# Reading the interface between a minibinder and a HicB antitoxin

The starting design was a 91-residue minibinder set against a HicB family antitoxin from a type II toxin-antitoxin system of Oscillatoria sp. FACHB-1407.

Target: MSKHHQKSKSKRQIKPSYVIKRVRRANSETGSYVSSKLVDQQLIQQVKHLPDNQKRKVLRELLEDAIESELIHTRQVIVYPDEDNYWVAECPSLPPCISQGETKKEAIENIKEAIQLYLEVLRDEGRSIPEDRFETVIVDV

Starting binder: GLEVEIDLPPSEAEERLRPVLERIKRRYPELRIRYENDGDPTVYIETNEPGVRVEARLTPDGVIVRDITKKLSKDLNTALSLVIAMLAQPQ

This is the structural model for those sequences.
């Protein structure tokens, strides 16, 4: 979305309205950074080895429980280094959300708080909260 | 550090910034908000530590939000992110 500034901005438009000039994705190689949760690895392996119908059932029930309880809100975050030995974190489903830190761990902690606060603002203002529809895939190249 | 340019005219940026700054003051009462009007209107969000601040400069070509400090406090980092998000969100 690269429309000029003269366009009307009084209506609710869905367009990015910013440019990040000094934050670079590392190289032209598309390294997808995947956020991870602390989970029991044995439990994950057990689910992965279920037959597809049982796997789908487990995933559906966990998703429904998380949505109904509002206990777990996850968003994918992209984390990458900056040229100045800082780390940058971005939330693709909430494109204006970006944060930084001196370490990868700090950048992740900072983007978590920024996301939480931004979502609070959206709720307080009665605005819709975009769904996180991003998926990370690994491809052979 | 992080620097973001946001395509907003100065008057619209002021309108968006006001409620964001009020929310930051409520959420992070230890942060100080200072306004300069020498040249481009500029808002600083800073700690008691000298030279540790976030800058939002309202230029005719857009708003430049940046981290001036090399050492980020957690609250200041979150304020930086919120200013960027609220200025850059669609309306």
């Amino acid at each position: 979305m690269s429309k000029h500034h003269q366009k009307s901005k009084s209506k609710r438009q869905i367009k990015p309205s910013y440019v990040i000039k000094r934050v670079r994705r590392a190289n032209s190689e598309t390294g997808s950074y995947v956020s991870s949760k602390l989970v029991d690895q044995q439990l994950i392996q057990q689910v992965k080895h279920l037959p597809d119908n049982q796997k789908r059932k487990v995933l559906r029930e966990l998703l429904e429980d998380a949505i109904e309880s509002e206990l777990i809100h996850t968003r994918q975050v992209i984390v990458y280094p900056d040229e100045d030995n800082y780390w940058v974190a971005e939330c693709p489903s909430l494109p204006p959300c970006i944060s930084q830190g001196e370490t990868k761990k700090e950048a992740i902690e900072n983007i978590k708080e920024a996301i939480q606060l931004y979502l609070e603002v959206l709720r307080d203002e009665g605005r819709s909260i975009p769904e996180d529809r991003f998926e990370t895939v690994i491809v052979d190249v | 550090g992080l620097e973001v340019e946001i395509d907003l005219p100065p008057s619209e940026a002021e309108e968006r910034l006001r409620p964001v700054l009020e929310r930051i003051k409520r959420r992070y009462p230890e942060l100080r908000i200072r306004y300069e009007n020498d040249g481009d209107p500029t808002v600083y969000i800073e700690t008691n530590e000298p030279g540790v601040r976030v800058e939002a400069r309202l230029t005719p070509d857009g708003v430049i939000v940046r981290d001036i400090t090399k050492k980020l406090s957690k609250d200041l980092n979150t304020a930086l992110s919120l200013v960027i998000a609220m200025l850059a969100q669609p309306q």

Nothing here was measured, and every structure and outcome is a computer prediction.

The binder's second helix lay across target Pro96, Ile98 and a helix bearing Leu117, Tyr118 and Val121. From the first helix, binder Arg23 and Arg27 formed salt bridges with target Asp124 and Glu120. Binder Leu2 rested on target Ile98 and Gln100, while the first strand ran alongside target residues 17 to 22.

Each design was built on the best design so far and compared with it, and changes carried forward only if the modelled interface improved.

## Asn77Gln

With Asn77Gln, the modelled interface deteriorated. Asn77, on the binder's second helix, had hydrogen-bonded to target Ser99 and the Gln100 backbone and packed against Asn110. Glutamine holds the same amide farther out, which may have suited this arrangement less, but its pose was too uncertain to tell.

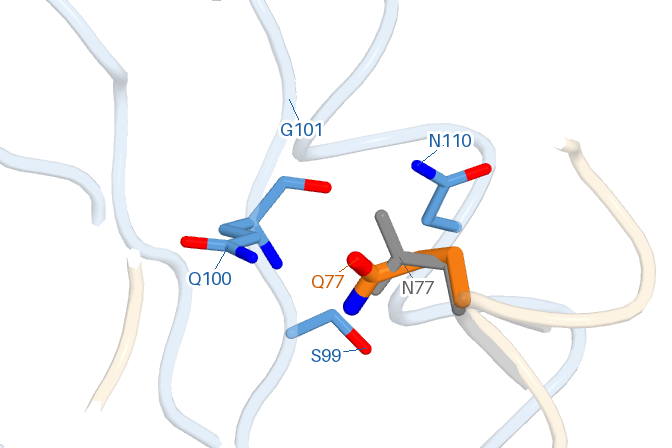
Asn77Gln near target Ser99, Gln100 and Asn110, with the old side chain gray, the new one orange and target residues blue. Here and below, any dashes link polar atoms that lie close in one sampled model; the text follows the consensus of the predictions, so the two can differ.

## Val4Ile, Met86Lys and Gln89Val

Val4Ile, Met86Lys and Gln89Val made the modelled interface deteriorate sharply, leaving no reliable pose. Binder Val4 had touched target Tyr18, Met86 had covered target Tyr118 and Val121, and Gln89 had hydrogen-bonded to target Tyr118 and Arg127. Putting lysine's charge on a greasy patch is a plausible cause, though the changes were not separated.

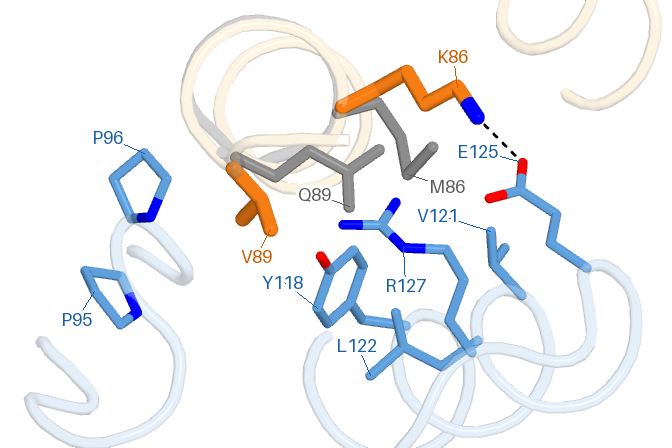
Gln89Val and Met86Lys near target Tyr118, Val121 and Arg127.

## Glu3Asp and Arg23Val

The modelled interface also deteriorated under Glu3Asp and Arg23Val. Binder Glu3 had paired with target Arg22, whereas the shorter aspartate only grazed target Lys11 in a shifted pose. Valine packed on target Leu117 and Val121 but could not replace arginine's bridge to Asp124. A new bridge from binder Arg26 to target Glu120 apparently did not compensate.

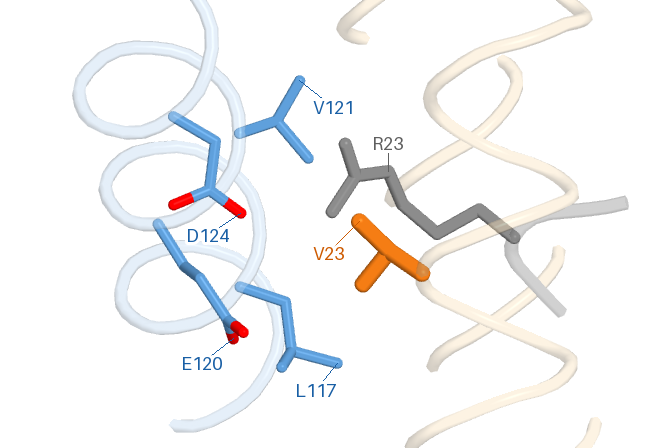
Arg23Val near target Leu117, Val121 and Asp124.

## Lys74Val

Lys74Val caused the modelled interface to deteriorate, with no dependable pose. Binder Lys74 had only brushed target Asn110 and Glu113, so direct contacts explain little. Valine might have cost a loose electrostatic attraction or unsettled the second helix.

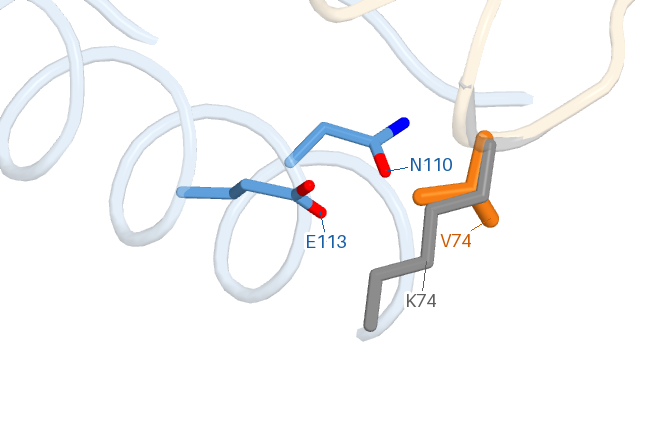
Lys74Val, laid onto the earlier pose, near target Asn110 and Glu113.

## Asp67Asn and Gln89Met

Asp67Asn and Gln89Met together improved the modelled interface, and both were kept. Binder Asp67 had hydrogen-bonded to target Gln100, which the neutral asparagine scarcely touched. Methionine traded glutamine's hydrogen bonds for packing against target Tyr118 and Arg127, and its flexible nonpolar chain may suit the ring and arginine's hydrocarbon stem. The pose also shifted, so neither change can take sole credit.

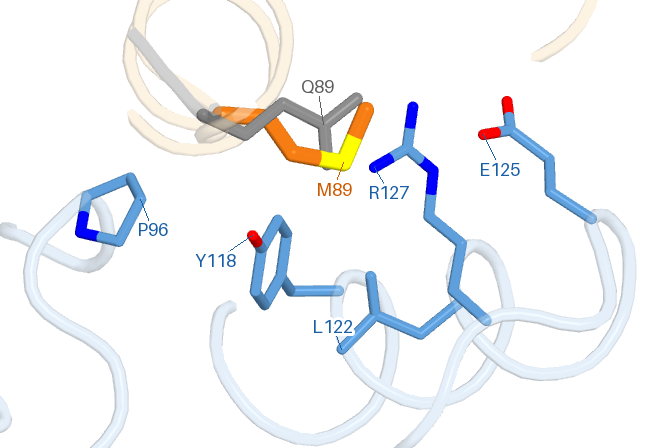
Gln89Met near target Tyr118, Leu122 and Arg127.

## Ala85Ile

With Ala85Ile alone, the modelled interface improved, and the change stayed. Alanine, on the binder's second helix, had touched target Pro96 and Tyr118. Isoleucine packed on Tyr118, while binder Ile84 and Ala88 took up contact with Pro96. The larger side chain probably filled this hydrophobic patch better, even though some hydrogen bonds elsewhere were lost.

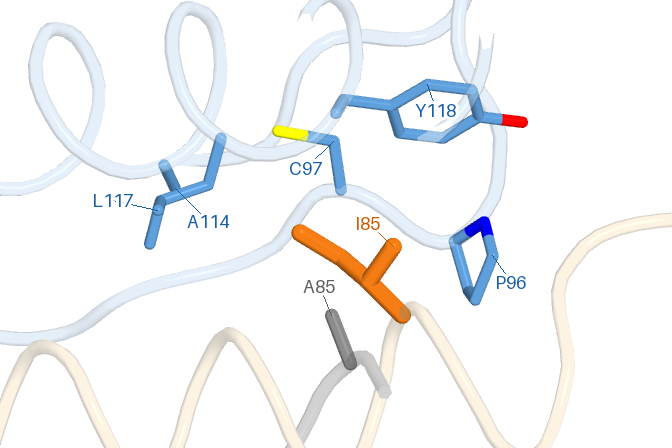
Ala85Ile near target Pro96, Leu117 and Tyr118.

## Pro9Ser, Thr78Asn and Ala88Gly

Pro9Ser, Thr78Asn and Ala88Gly improved the modelled interface and were all carried forward. Binder position 9 had no steady target contact either way, and Asn78 lay against target Leu117 as threonine had. Glycine eased away from target Pro96, and binder Met86 gained packing on target Val121. The helix may have settled more snugly, but the contacts single out no cause.

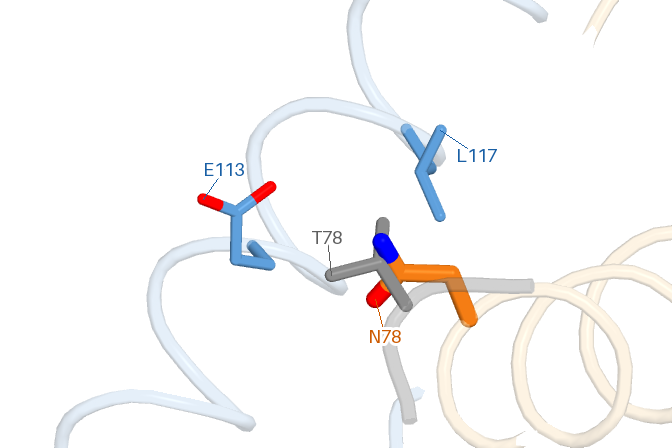
Thr78Asn near target Glu113 and Leu117.

## Arg23Asn, Ile84Met and Ile85Ser

A steep deterioration of the modelled interface followed Arg23Asn, Ile84Met and Ile85Ser, and no trustworthy pose emerged. Binder Arg23 had bridged target Glu120 and Asp124, Ile84 had covered target Pro96 and Ile98, and Ile85 had met target Tyr118. Asparagine lacks the charge and serine the nonpolar bulk, so several supports probably went at once.

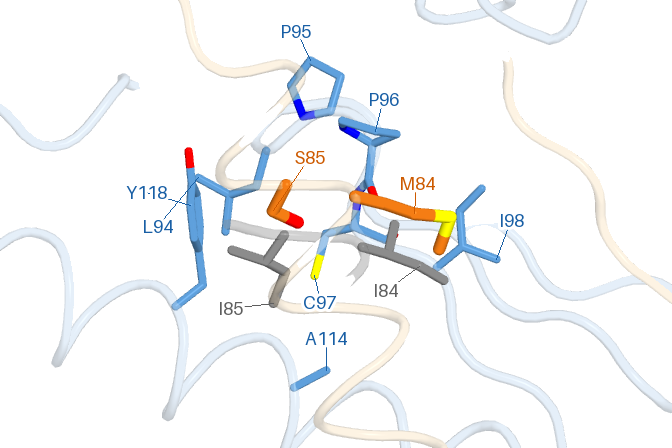
Ile85Ser and Ile84Met near target Pro96, Ile98 and Tyr118.

## Asn77Gln on the updated binder

This time Asn77Gln left the modelled interface essentially unchanged. Glutamine exchanged the hydrogen bond to target Ser99 for packing on Asn110, and binder Ser81 lost its bond to the target Ile98 backbone. Asparagine had fewer contacts to lose than in the starting design, which may explain the tolerance.

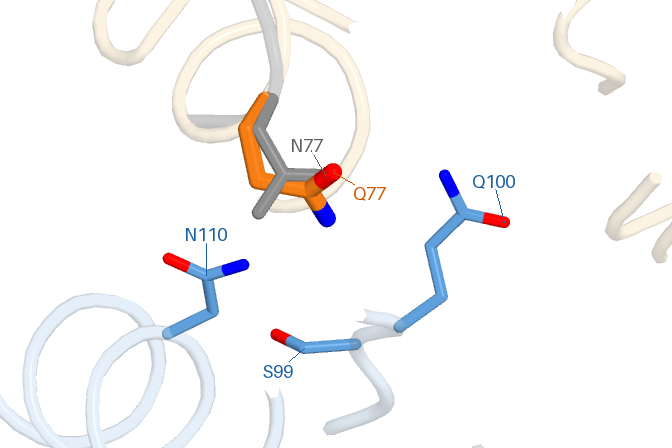
Asn77Gln near target Ser99, Gln100 and Asn110.

## Arg27Phe, Pro60Glu and Leu82Trp

The modelled interface deteriorated badly with Arg27Phe, Pro60Glu and Leu82Trp. Phenylalanine lost arginine's packing on target Leu117 and its bridge to Glu120, while binder position 60 remained out of contact. Tryptophan still met target Leu117, but the pose moved and binder Arg23 also lost target Glu120. Lost charge pairing and excess bulk could both have contributed.

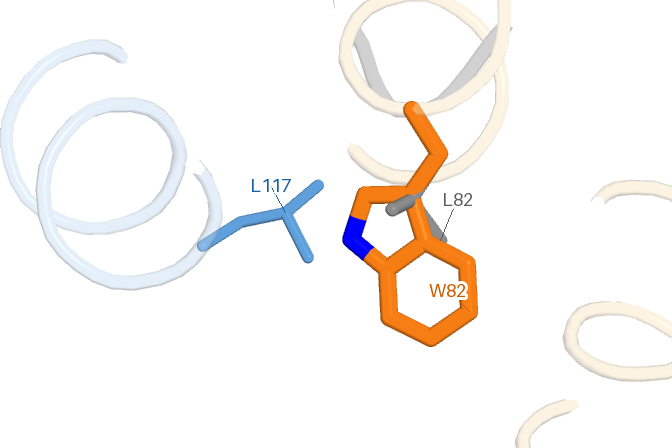
Leu82Trp near target Leu117, with the old binder laid onto the new pose.

## Asn67Gln, Lys70Phe and Ile84Ala

Asn67Gln, Lys70Phe and Ile84Ala brought a large deterioration in the modelled interface and no credible pose. Binder Asn67 had by now hydrogen-bonded to target Gln100, and Lys70, in a loop, had packed on target Asp84 and Tyr86. Shrinking binder Ile84 probably uncovered target Pro96 and Ile98, although any of the changes could be responsible.

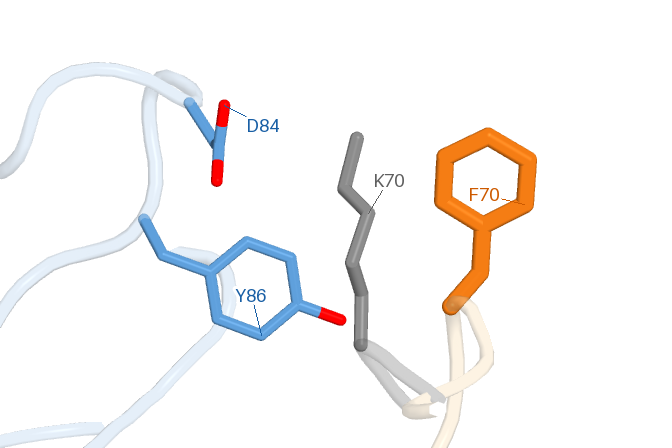
Lys70Phe, laid onto the earlier pose, near target Asp84 and Tyr86.

## Leu2Phe, Arg57Gln and Ile84Glu

Under Leu2Phe, Arg57Gln and Ile84Glu, the modelled interface deteriorated. The pose shifted, and phenylalanine lay on target Gln100, without leucine's packing on Ile98 or its backbone bond to Gln100. Glutamate hardly reached target Pro96 and Ile98, and binder position 57 made no steady contact. Losing nonpolar cover over target Ile98 seems a likely cost.

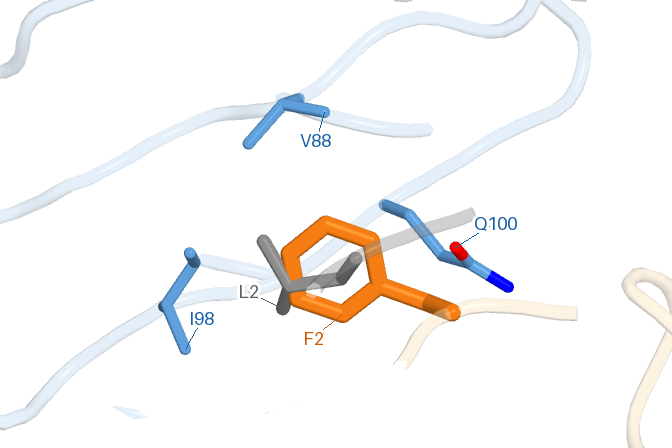
Leu2Phe near target Val88, Ile98 and Gln100.

## Leu2Glu and Leu82Gln

Combining Leu2Glu and Leu82Gln made the modelled interface deteriorate severely, and the binder's placement became uncertain. These leucines had packed on target Ile98 and Leu117 respectively. Both replacements offered polar groups to hydrocarbon surfaces, which likely made burial unfavorable.

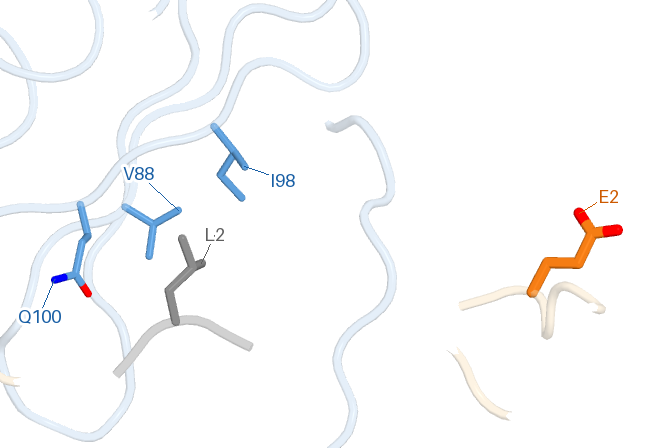
Leu2Glu, laid onto the earlier pose, near target Val88, Ile98 and Gln100.

## Lys71His

The modelled interface held steady with Lys71His. Binder Lys71 had made a salt bridge to target Glu102 and a backbone hydrogen bond to target Tyr86. Histidine only skimmed Glu102, suggesting that this bridge contributed little.

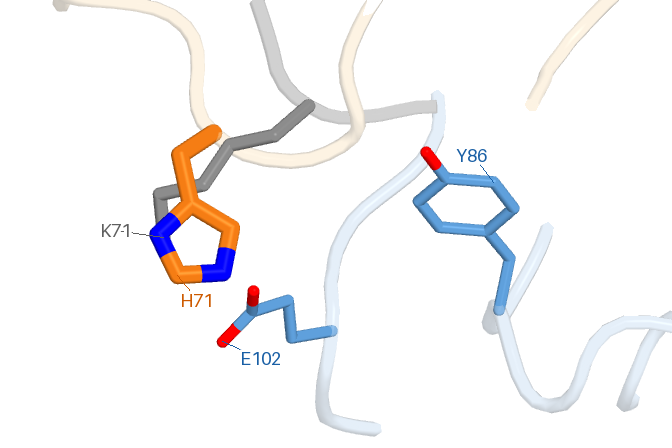
Lys71His near target Tyr86 and Glu102.

## Leu2Glu

Leu2Glu by itself made the modelled interface deteriorate sharply, again without a reliable pose. It was therefore enough to account for the earlier paired result, leaving the effect of Leu82Gln unknown. A carboxylate is presumably a poor substitute for leucine against the nonpolar target Ile98.

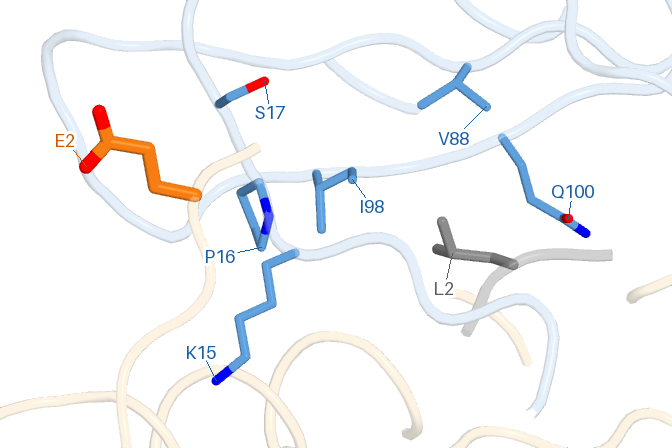
Leu2Glu, laid onto the earlier pose, near target Ile98 and Gln100.

## Asp38Ser, Thr59Tyr and Ile64Met

Asp38Ser, Thr59Tyr and Ile64Met made no appreciable difference to the modelled interface. None of these loop and strand positions held steady contact with the target, before or after. Binder Arg23 lost its bridge to target Glu120 without evident cost.

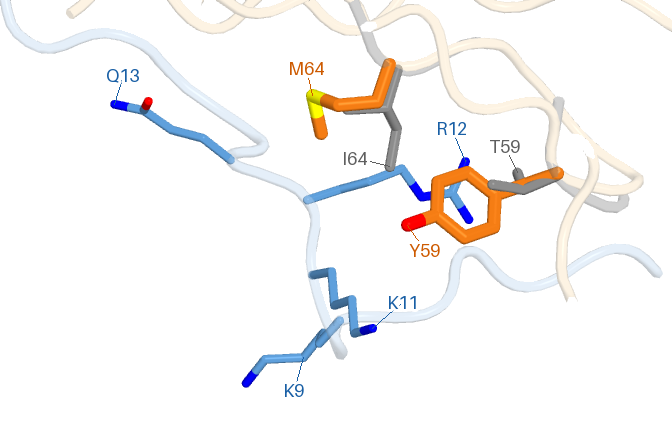
Thr59Tyr and Ile64Met with target Lys9, Lys11, Arg12 and Gln13.

## Lys71Glu and Pro90Arg

After Lys71Glu and Pro90Arg, the modelled interface was about the same, although the pose moved. Glutamate put a like charge beside target Glu102, further evidence that the bridge there was dispensable. Arginine kept proline's hydrogen bond to target Arg127, which used the binder's backbone.

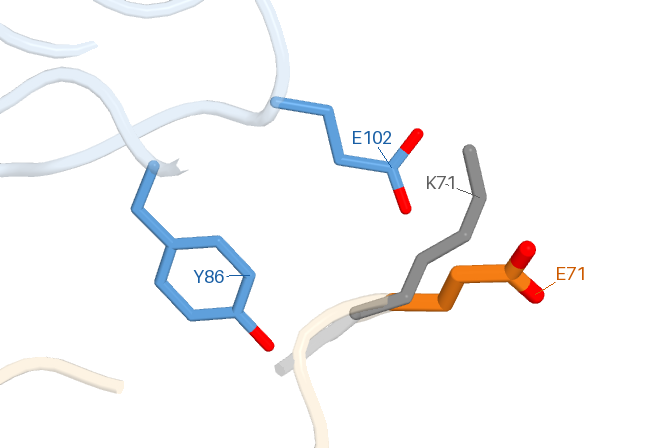
Lys71Glu near target Tyr86 and Glu102.

## Glu3Trp, Lys70Leu and Lys74Arg

Glu3Trp, Lys70Leu and Lys74Arg neither improved nor worsened the modelled interface. Binder position 3, by now out of contact, just reached target Arg12 as tryptophan. Leucine kept lysine's packing on target Tyr86 but lost its backbone bonds to Tyr86 and Gln100. Arginine formed a salt bridge with target Glu113, so gains and losses may have cancelled.

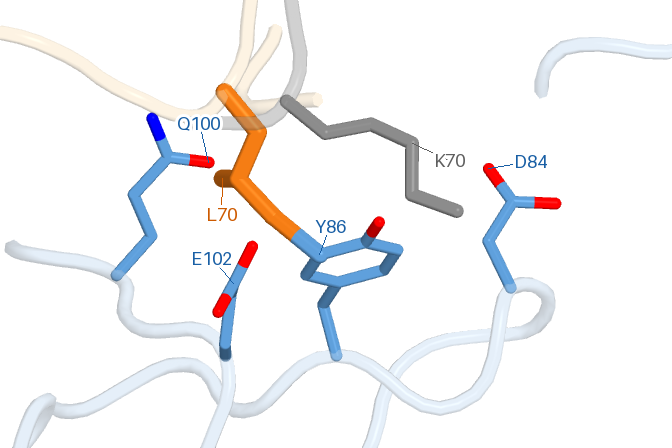
Lys70Leu near target Asp84, Tyr86 and Gln100.

## Lys70His

Lys70His left the modelled interface much as it was. In a shifted pose, histidine still packed on target Tyr86 but lacked lysine's contact with target Asp84 and its backbone bonds. This loop position apparently did not need lysine.

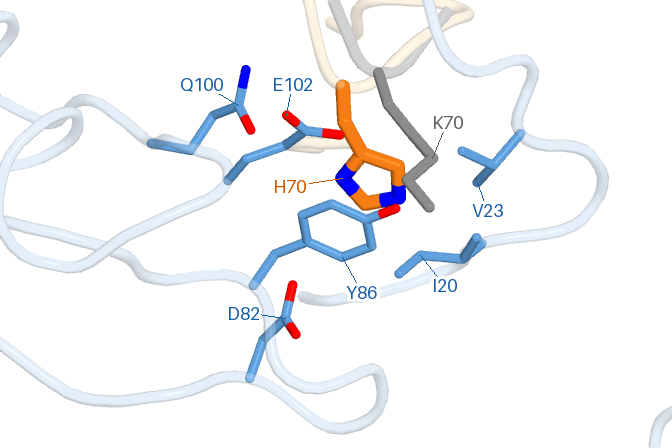
Lys70His near target Tyr86 and Gln100, with the old binder laid onto the new pose.

## The resulting design

The best design overall carried Pro9Ser, Asp67Asn, Thr78Asn, Ala85Ile, Ala88Gly and Gln89Met. Its modelled interface was greatly improved over the start and was predicted with confidence.

Final binder: GLEVEIDLSPSEAEERLRPVLERIKRRYPELRIRYENDGDPTVYIETNEPGVRVEARLTPDGVIVRNITKKLSKDLNNALSLVIIMLGMPQ

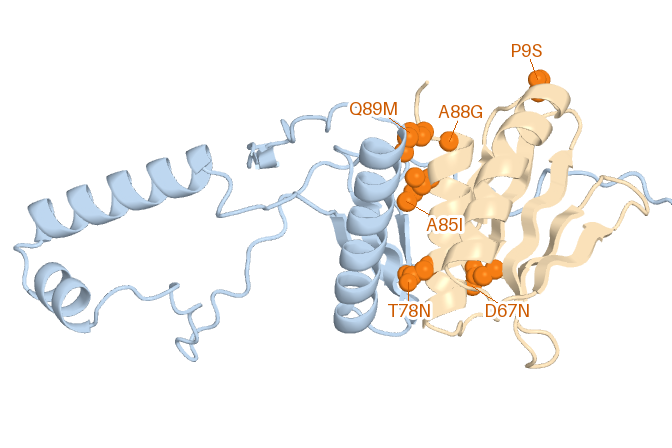
The final complex, with the target pale blue, the binder pale orange and side chains that differ from the start as orange spheres.

## What this target wants

The predictions favor nonpolar cover over target Pro96, Ile98, Leu117, Tyr118 and Val121. The clearest evidence is for binder Leu2 against target Ile98 and binder Ile85 against target Tyr118, each tested alone. Binder Leu82, Ile84, Met86 and Met89 completed that surface, though they were only changed in combinations.

Around it, the predictions favor binder arginines at 23 and 27 facing target Glu120 and Asp124, and small polar side chains, Asn67, Asn77 and Ser81, along the target strand from Ile98 to Gln100. Binder positions 70 and 71 tolerated several substitutions, while position 74 fared better with lysine than valine.

Above all, the predictions argue against a negative charge at binder position 2. More tentatively, they discourage charged, polar or smaller replacements in the second helix's hydrophobic face, and removing either arginine that faces the target's acidic pair.